# Designing a minibinder for an acidic face of a Bacillota epimerase

A surface rich in aspartate and glutamate poses a chemical problem: its carboxylates are well solvated, and a binder that covers them must make up for the water it displaces. The target here, an epimerase from Bacillota, presents such a surface across several helices and loops.

Target sequence: MDNYLEEFGKIFIKEVRDRTIDVFDRKTQGLMKSKESQLLFERVNKLNDEQKSLISDIIPQIVDLSIHNMLCLFEEHDEFQIIVGGENIADISDGLSGELYTSDGWIEKFSEQRY

Starting minibinder, 83 residues: MELLVEGLSHEELIYFDMFARETNPKDYPGVRLKFKRVRDKDGRPAIRISPMDSGGVSDEEVEKIIANVYNEAKRRLLYLLSQ

Modelled complex:
């Protein structure tokens, strides 16, 4: 019930990881309206299916490495803290940067996107 | 009662951490270990392994568990790197 780590992880995966993957999926599929997004789509649309699949596979890898590095930052720098319910989640976790990738970790438990 | 994992790159530490957490203190009920990203004395990335909850297990037994987790995670990392 008072699992602030799990509360943060659930919201973080949904509103950062999955949202970012969804946005880039829409960009590469031509579904975003800006001129910049459409220019990207024109380049992606010239690729064959195997090349497009490679792009699709890379997107979550970039996202996951980026958010993993952010969690490492909060572990390595005690002066920067994520506080949930008055608790520093780096203190209640048995390894904040490890929460993403591991079995029973945040991505496996909460993500609705590919990984 | 802690172990500092040094001499690995940032990317190698990602795999080490995954293997260490899979080596799973469930085989040692009641013992939870903490794997914290830190910087060593030279500013290089490292992981500090320490007990988070020893569950009544003696300090000697906790040290053996940490060493076992380290050795197994390192073995799996070296195997992965040899592929």
């Amino acid at each position: 019930m008072d699992n602030y780590l799990e509360e943060f992880g659930k919201i973080f995966i949904k509103e950062v990881r999955d949202r970012t993957i969804d946005v880039f999926d829409r960009k590469t599929q031509g579904l975003m309206k800006s001129k910049e997004s459409q220019l990207l789509f024109e380049r992606v649309n010239k690729l064959n299916d195997e090349q497009k699949s490679l792009i699709s596979d890379i997107i979550p890898q970039i996202v996951d490495l980026s958010i993993h590095n952010m969690l490492c930052l909060f572990e390595e720098h005690d002066e920067f803290q994520i506080i949930v319910g008055g608790e520093n989640i780096a203190d209640i976790s048995d390894g904040l940067s490890g929460e993403l990738y591991t079995s029973d970790g945040w991505i496996e438990k909460f993500s609705e996107q590919r990984y | 009662m802690e172990l500092l994992v040094e001499g690995l790159s940032h990317e190698e530490l990602i795999y080490f951490d995954m293997f260490a957490r899979e080596t799973n203190p469930k085989d040692y009920p009641g013992v939870r270990l903490k794997f914290k990203r830190v910087r060593d004395k030279d500013g290089r990335p490292a992981i500090r392994i320490s007990p988070m909850d020893s569950g009544g297990v003696s300090d000697e037994e906790v040290e053996k568990i940490i060493a076992n987790v380290y050795n197994e995670a390192k073995r799996r990392l070296l195997y992965l790197l040899s592929q």

The structures and binding effects described here may be plausible, but all are computed and none is measured.

In the starting model, the binder's first helix lies against target H68, N69, Y101 and T102. Its second strand makes a backbone hydrogen bond with target D94 and runs past C72, E75, E76 and D78. Throughout, residues mentioned with numbers of 68 or higher are the target's, and the rest are the binder's. Each mutant is built from, and compared with, the best design so far.

## The second strand and its surroundings

Binder R21 forms a salt bridge with target D94, K34 hydrogen-bonds to the backbone of A90 and S93, and R37 lies across C72, E75 and E76. Gain, loss or no change from R21T/K34L/R37K?

A large predicted loss. No reliable bound arrangement emerges, so there are no new contacts to read. Removing positive charges near D94 is a possible cause, but this mutant cannot separate the substitutions.

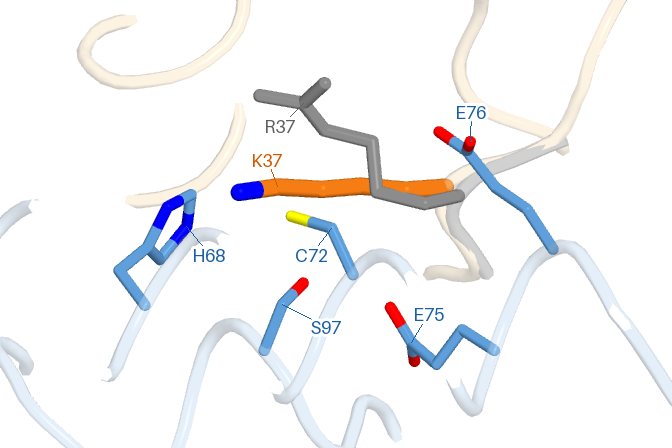
R37K laid onto the earlier design's pose, with the old side chain gray, the new one orange, and target H68, C72, E75, E76 and S97 blue. Only one of the repeated predictions is pictured each time, with dashes for its possible hydrogen bonds; the text counts only contacts that most of the models share.

Besides its side-chain packing, binder R37 hydrogen-bonds through its backbone to target E75. Does R37I leave binding intact?

No, predicted binding is severely impaired, and the binder cannot be placed with confidence. A short, branched hydrocarbon probably suits the acidic surroundings of C72 much less than a flexible chain with a charged tip.

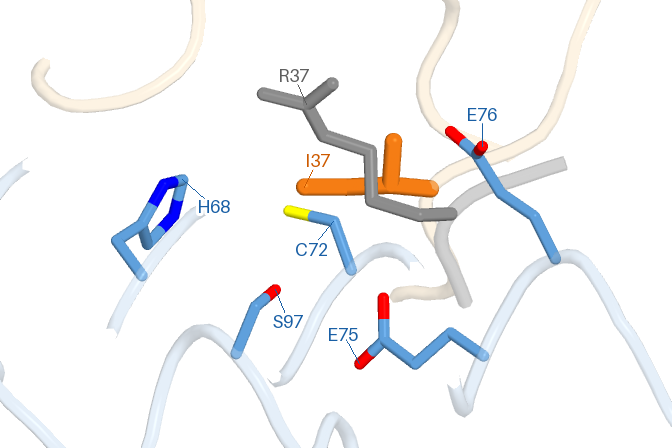
R37I beside target H68, C72, E75, E76 and S97.

Binder I14 rests on target H68 and Y101, R21 pairs with D94, and R37 covers C72, E75 and E76. How would you describe the impact of I14V/R21M/R37Q on binding?

Negative, by prediction. V14 reaches only Y101, M21 lies along D94, G95, G98 and T102 without a salt bridge, and Q37 keeps C72 and E75 but misses E76. Reduced packing and lost charge could both contribute.

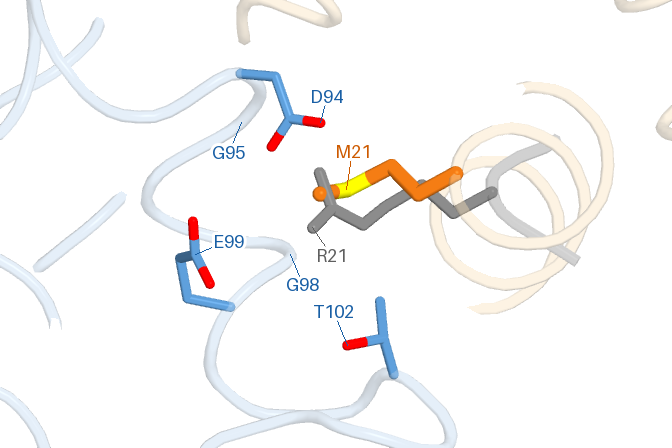
R21M beside target D94, G95, G98, E99 and T102.

Binder T23, in the first helix, and V57, in a loop, make no lasting contact with the target. Is T23V/V57A worse at binding than the best design so far?

No, they are predicted to be comparable. Neither new residue engages the target, which probably explains the indifference. The starting design stays.

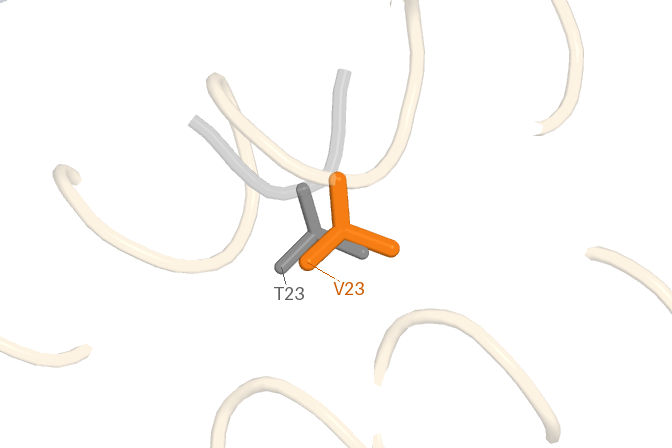
T23V, with no target residue close enough to draw.

Binder R37 lies against target C72, E75 and E76 without forming a salt bridge. Gain, loss or no change from R37K alone?

A predicted gain, and this becomes the best design so far. K37 gives up E76 but keeps the other contacts, adding a salt bridge to E75 and a hydrogen bond to S97. Elsewhere, binder R21 gains a salt bridge to E99 while R32 loses its own to D94. The shorter lysine seems to place its charge better here, so the first mutant's loss probably involves R21T, K34L or both.

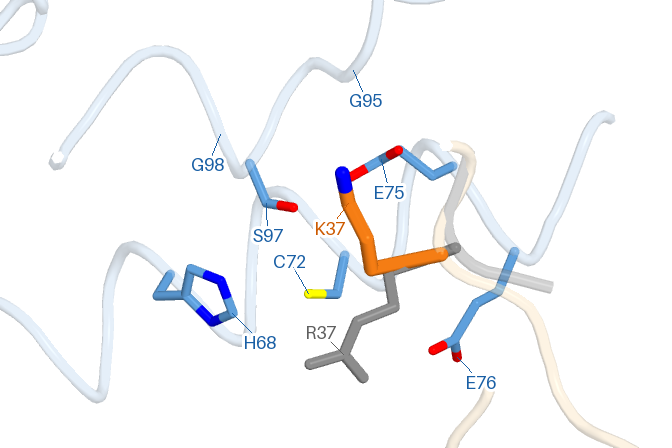
R37K beside target H68, C72, E75, E76, G95, S97 and G98.

## The helix and strand around target D94

Binder M18 touches target Y101, R21 pairs with D94 and E99 while hydrogen-bonding to nearby backbone, and K36 pairs with D78. Does M18E/R21V/K36Q leave binding intact?

No, modelled binding is far worse, with no dependable complex. Removing two positive charges and adding a negative one probably works against this acidic surface, though each substitution's share is unknown.

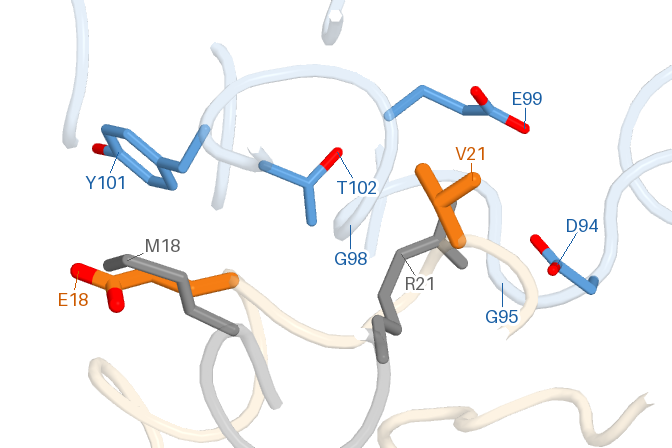
R21V and M18E laid onto the earlier design's pose, with target D94, G95, G98, E99, Y101 and T102.

Binder E22 only grazes target S103, and R32 now just brushes I92 and D94. How would you describe the impact of E22K/R32L?

Strongly negative in the prediction, which yields no trustworthy placement. Such faint original contacts do not explain so large a loss.

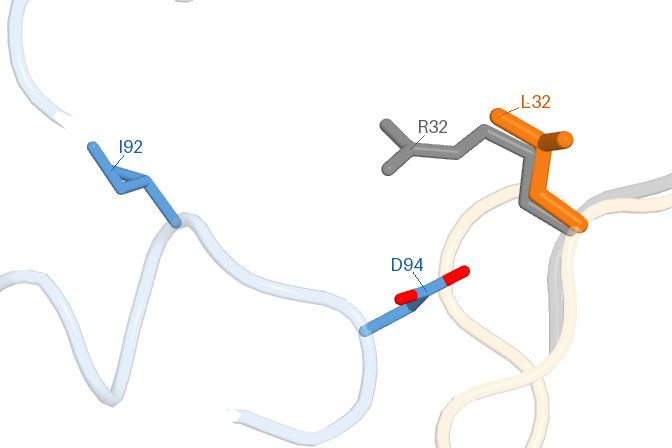
R32L laid onto the earlier design's pose, with target I92 and D94.

Binder M18 leans on target Y101, while F35 holds D94 only backbone to backbone. Is M18I/F35R worse at binding than the best design so far?

No, it is predicted to be better, and both substitutions are carried forward. I18 touches T102 as well as Y101, and R35 adds a salt bridge to D94 while keeping the backbone bond. Binder R21 also reaches D104. Wider packing and better charge pairing are both reasonable explanations.

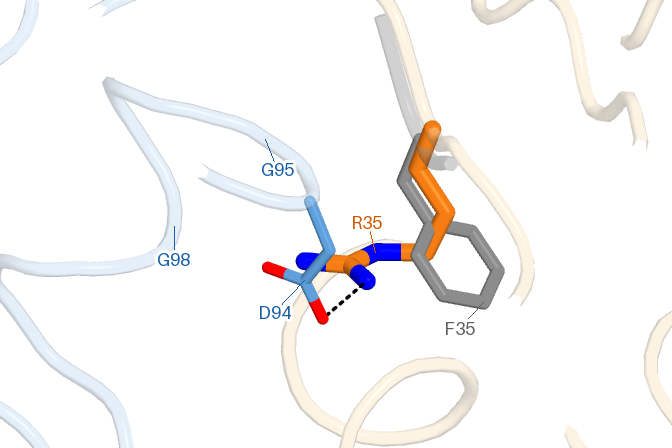
F35R beside target D94, G95 and G98.

Binder N24 and P25 have no persistent target partners, whereas K37 bonds to E75 and S97. Gain, loss or no change from N24Y/P25K/K37R?

A computed gain, and all three substitutions are kept. Y24 hydrogen-bonds to target D94, K25 forms a salt bridge with D104, and binder R35 engages D94 more fully. The restored R37 lacks lysine's salt bridge and S97 bond. The new helix contacts, perhaps helped by removing a helical proline, may outweigh a cost at position 37.

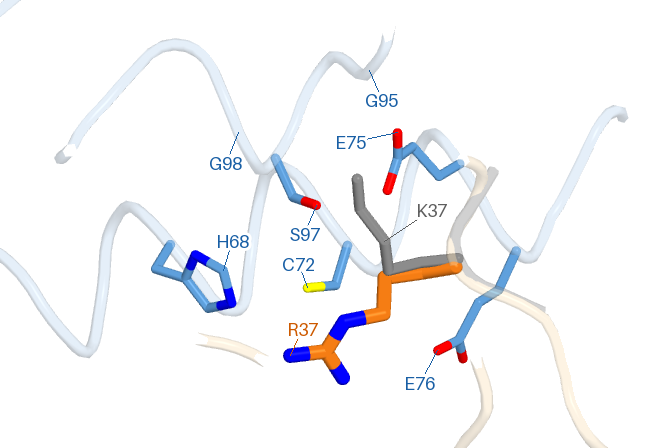
K37R beside target H68, C72, E75, E76, G95, S97 and G98.

## The margins of the interface

Binder L8 sits in a loop without a target partner, and D17 skims target G98. Does L8F/D17N leave binding intact?

Yes, predicted binding is essentially untouched, and the mutant is set aside. F8 finds no partner, while N17 hydrogen-bonds to S97. That bond may merely replace one to water.

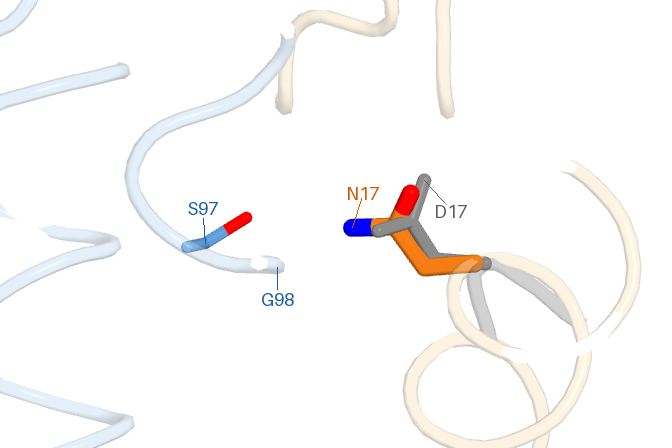
D17N beside target S97 and G98.

Binder T23 still makes no sustained target contact, although its neighbours now do. How would you describe the impact of T23V alone?

Negligible, the prediction suggests, so threonine stays. V23 also remains out of contact, and a new salt bridge from binder K25 to target D94 brings no evident benefit.

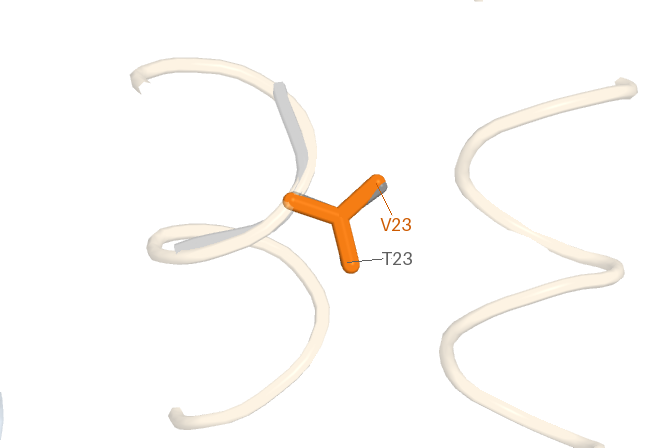
T23V, with no target residue near enough to show.

Binder Y24 hydrogen-bonds to target D94, R37 rests on C72 and E75, and V38 brushes E76. Is Y24F/R37E/V38D worse at binding than the best design so far?

Yes, far worse in the model. F24 lacks the hydroxyl that bonded to D94, E37 keeps its packing but puts a negative charge beside E75, and D38 has no stable partner. Charge repulsion is a likely cause, possibly compounded by the missing hydrogen bond.

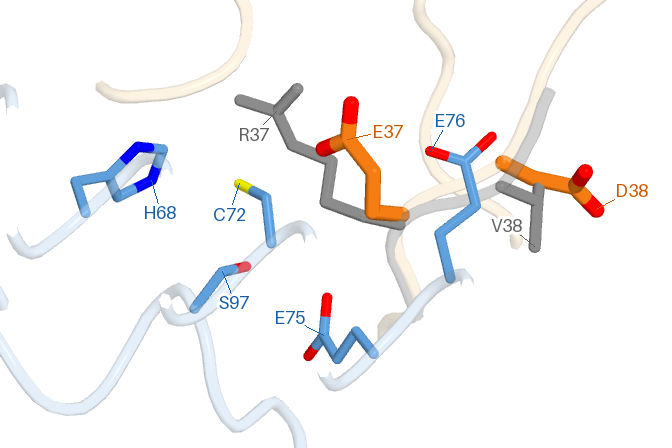
R37E and V38D with target H68, C72, E75, E76 and S97.

Binder M1 at the chain's start, E12 in the first helix and K64 in the second all lack regular target contacts. Gain, loss or no change from M1L/E12S/K64E?

No appreciable change is predicted, and none is kept. The replacements stay off the interface. Binder E22 loses a hydrogen bond that it makes to target S103 in the best design so far, suggesting that this bond matters little.

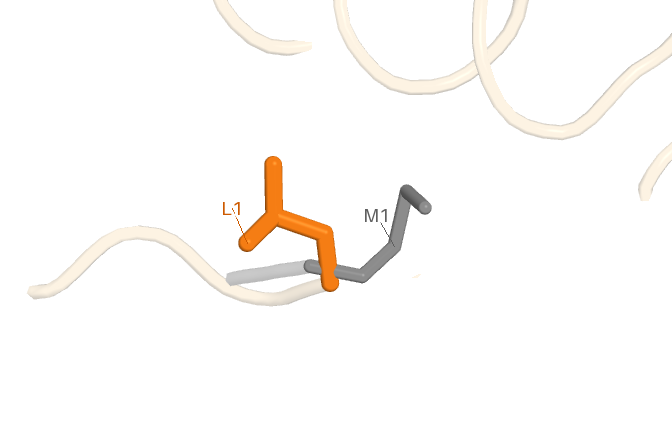
M1L, with no target residue within drawing range.

## The sheet and helix facing the target's loops

Binder R32 lightly touches target I92, S93 and D94, K34 bonds to the backbone of A90 and S93, and R35 holds D94 through both backbone and side chain. Does R32L/K34R/R35I leave binding intact?

No, expected binding falls sharply. L32 rests against D94, R34 trades the A90 backbone for that of D91, and I35 keeps only the backbone pairing. Binder R21 also loses its salt bridges to E99 and D104. Losing the charge at 35 is a plausible cause, but the other substitutions may share responsibility.

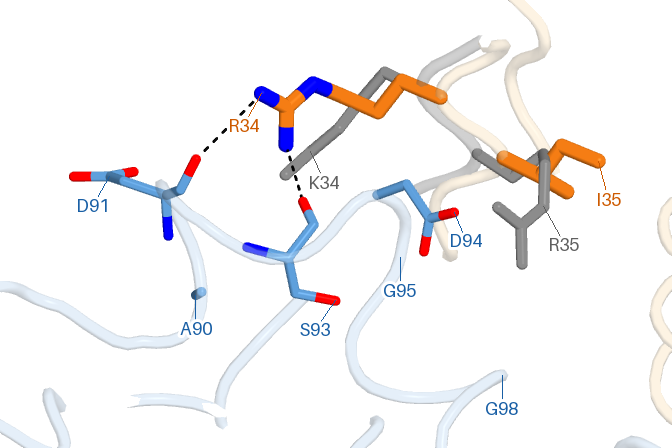
K34R and R35I with target A90, D91, S93, D94, G95 and G98.

Binder R39 forms a salt bridge with target E76, and M52, on the third strand, lies against S93 and D94. How would you describe the impact of R39H/M52H?

Negative for predicted binding. H39 touches E76 without a salt bridge, and H52 only grazes D91. Histidine is mostly uncharged at neutral pH and less flexible than either original residue, so it probably replaces neither well, though the two effects are not separated.

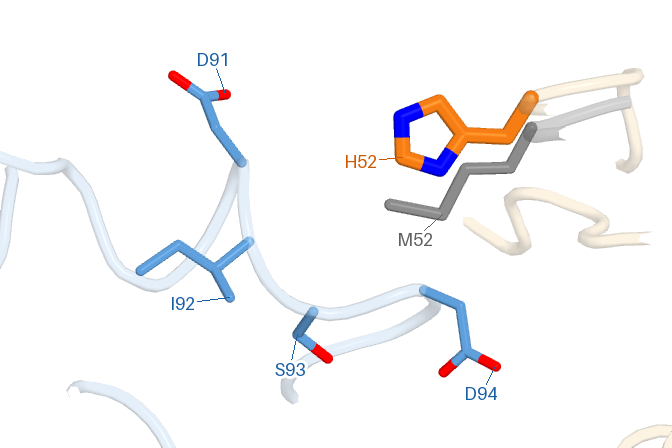
M52H beside target D91, I92, S93 and D94.

Binder Y24 bonds to target D94, while R37 sits against C72 and E75. Is Y24R/R37Y worse at binding than the best design so far?

Yes, it is computed to be worse. R24 finds no lasting partner, and binder R35 loses a hydrogen bond to the D94 backbone. Y37 extends its packing to E76 but carries no charge. Net charge is unchanged, which suggests that where a charge sits matters.

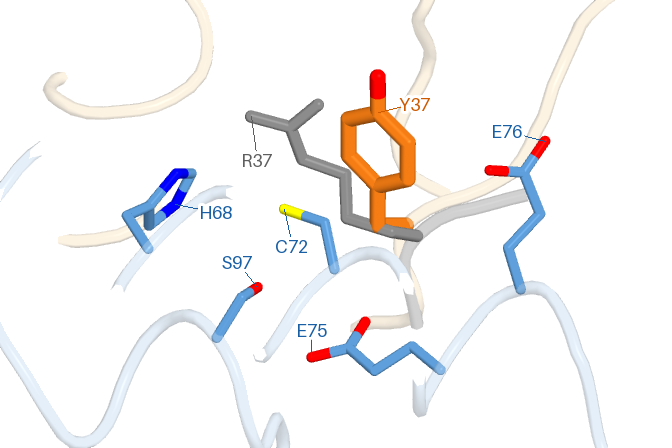
R37Y beside target H68, C72, E75, E76 and S97.

Binder R35 meets target D94 through packing, hydrogen bonding and a salt bridge. Gain, loss or no change from R35N?

A predicted loss. N35 retains only the bond between backbones, and binder R21 again lets go of E99 and D104. This lone substitution shows that arginine contributes in the model, probably by gripping D94 and perhaps by steadying the neighbouring helix contacts.

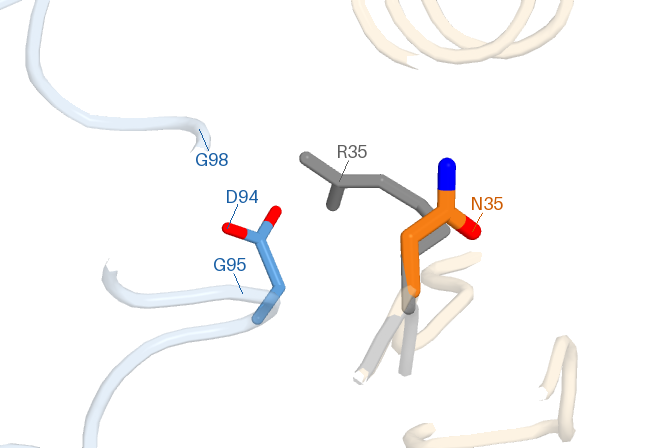
R35N beside target D94, G95 and G98.

Binder K25 pairs with target D104, L33 scarcely reaches D94, and K36 pairs with D78. Does K25Q/L33E/K36R leave binding intact?

No, it impairs modelled binding. Q25 exchanges the salt bridge for hydrogen bonds to T102 and D104, and E33 remains at the fringe of D94. R36 keeps D78 and adds E75 and D91, but binder R21 loses E99 and Y24 loses its bond to D94. Weaker helix contacts and an acid near D94 may outweigh whatever R36 offers.

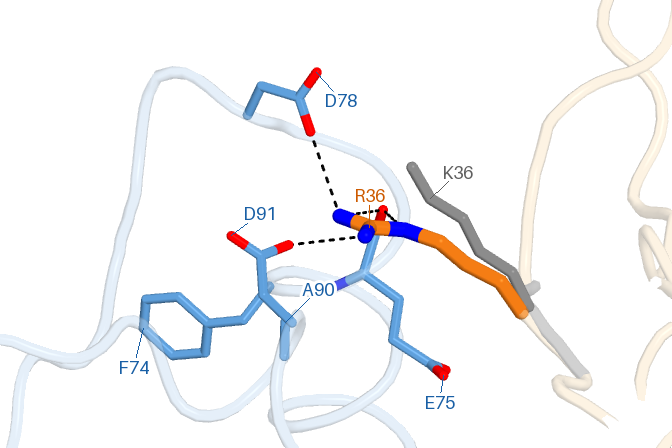
K36R beside target F74, E75, D78, A90 and D91.

Binder I18 rests on target Y101 and T102, R21 forms salt bridges with D94, E99 and D104, and Y24 bonds to D94. How would you describe the impact of I18V/R21Q/Y24K?

Negative, according to the prediction. V18 hardly reaches Y101 and T102, Q21 keeps only T102, and K24 has no regular partner. Binder R35 also loosens its hold on D94. Lost charge pairing and thinner packing probably both play a part.

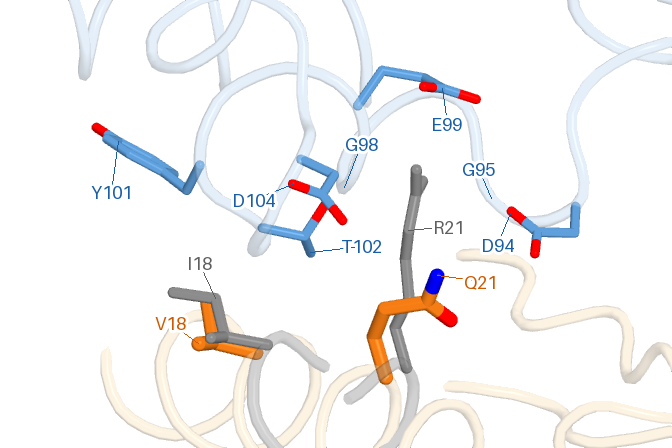
R21Q and I18V with target D94, G95, G98, E99, Y101, T102 and D104.

## The whole interface

The best design overall is the one reached with N24Y/P25K/K37R. It differs from the start by M18I/N24Y/P25K/F35R and is predicted to bind far better, with a confidently modelled interface.

Final sequence: MELLVEGLSHEELIYFDIFARETYKKDYPGVRLKRKRVRDKDGRPAIRISPMDSGGVSDEEVEKIIANVYNEAKRRLLYLLSQ

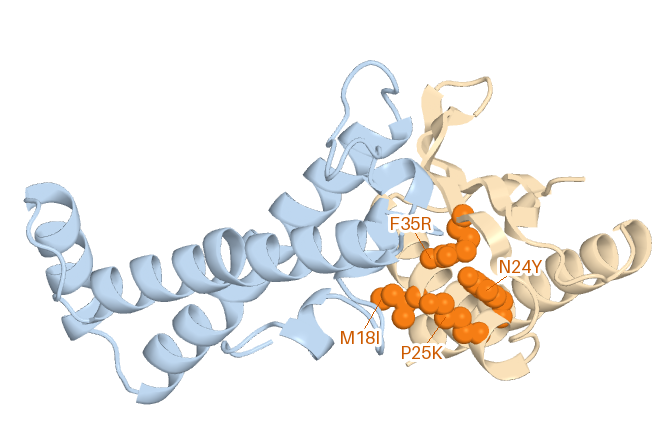
The final complex, with the target pale blue, the binder pale orange and the side chains that differ from the start as orange spheres.

The predictions favor long, positive side chains placed where they can reach the target's carboxylates. On the binder's second strand, R35 holds target D94, flanked by K34 at the A90 and S93 backbone, K36 at D78 and R39 at E76. Position 37 suits lysine or arginine against C72 and E75, with lysine ahead in the only direct comparison.

On the first helix, they favor R21 among target D94, E99 and D104, a tyrosine hydroxyl at 24 for D94, and K25 for D104. Binder H10 hydrogen-bonds to N69, while hydrophobic I14 and I18 cover Y101 and M52 on the sheet covers S93 and D94. Support is firmest at positions 35 and 37, since the other contact positions change only in combination or not at all.

The predictions argue against adding acids beside the target's acids, placing isoleucine at 37, and trading the basic residues at 21 and 35 for neutral ones. Positive charge that finds no partner, as at 24, appears only in poorer mutants, and the substitutions tried away from the interface leave predicted binding about the same.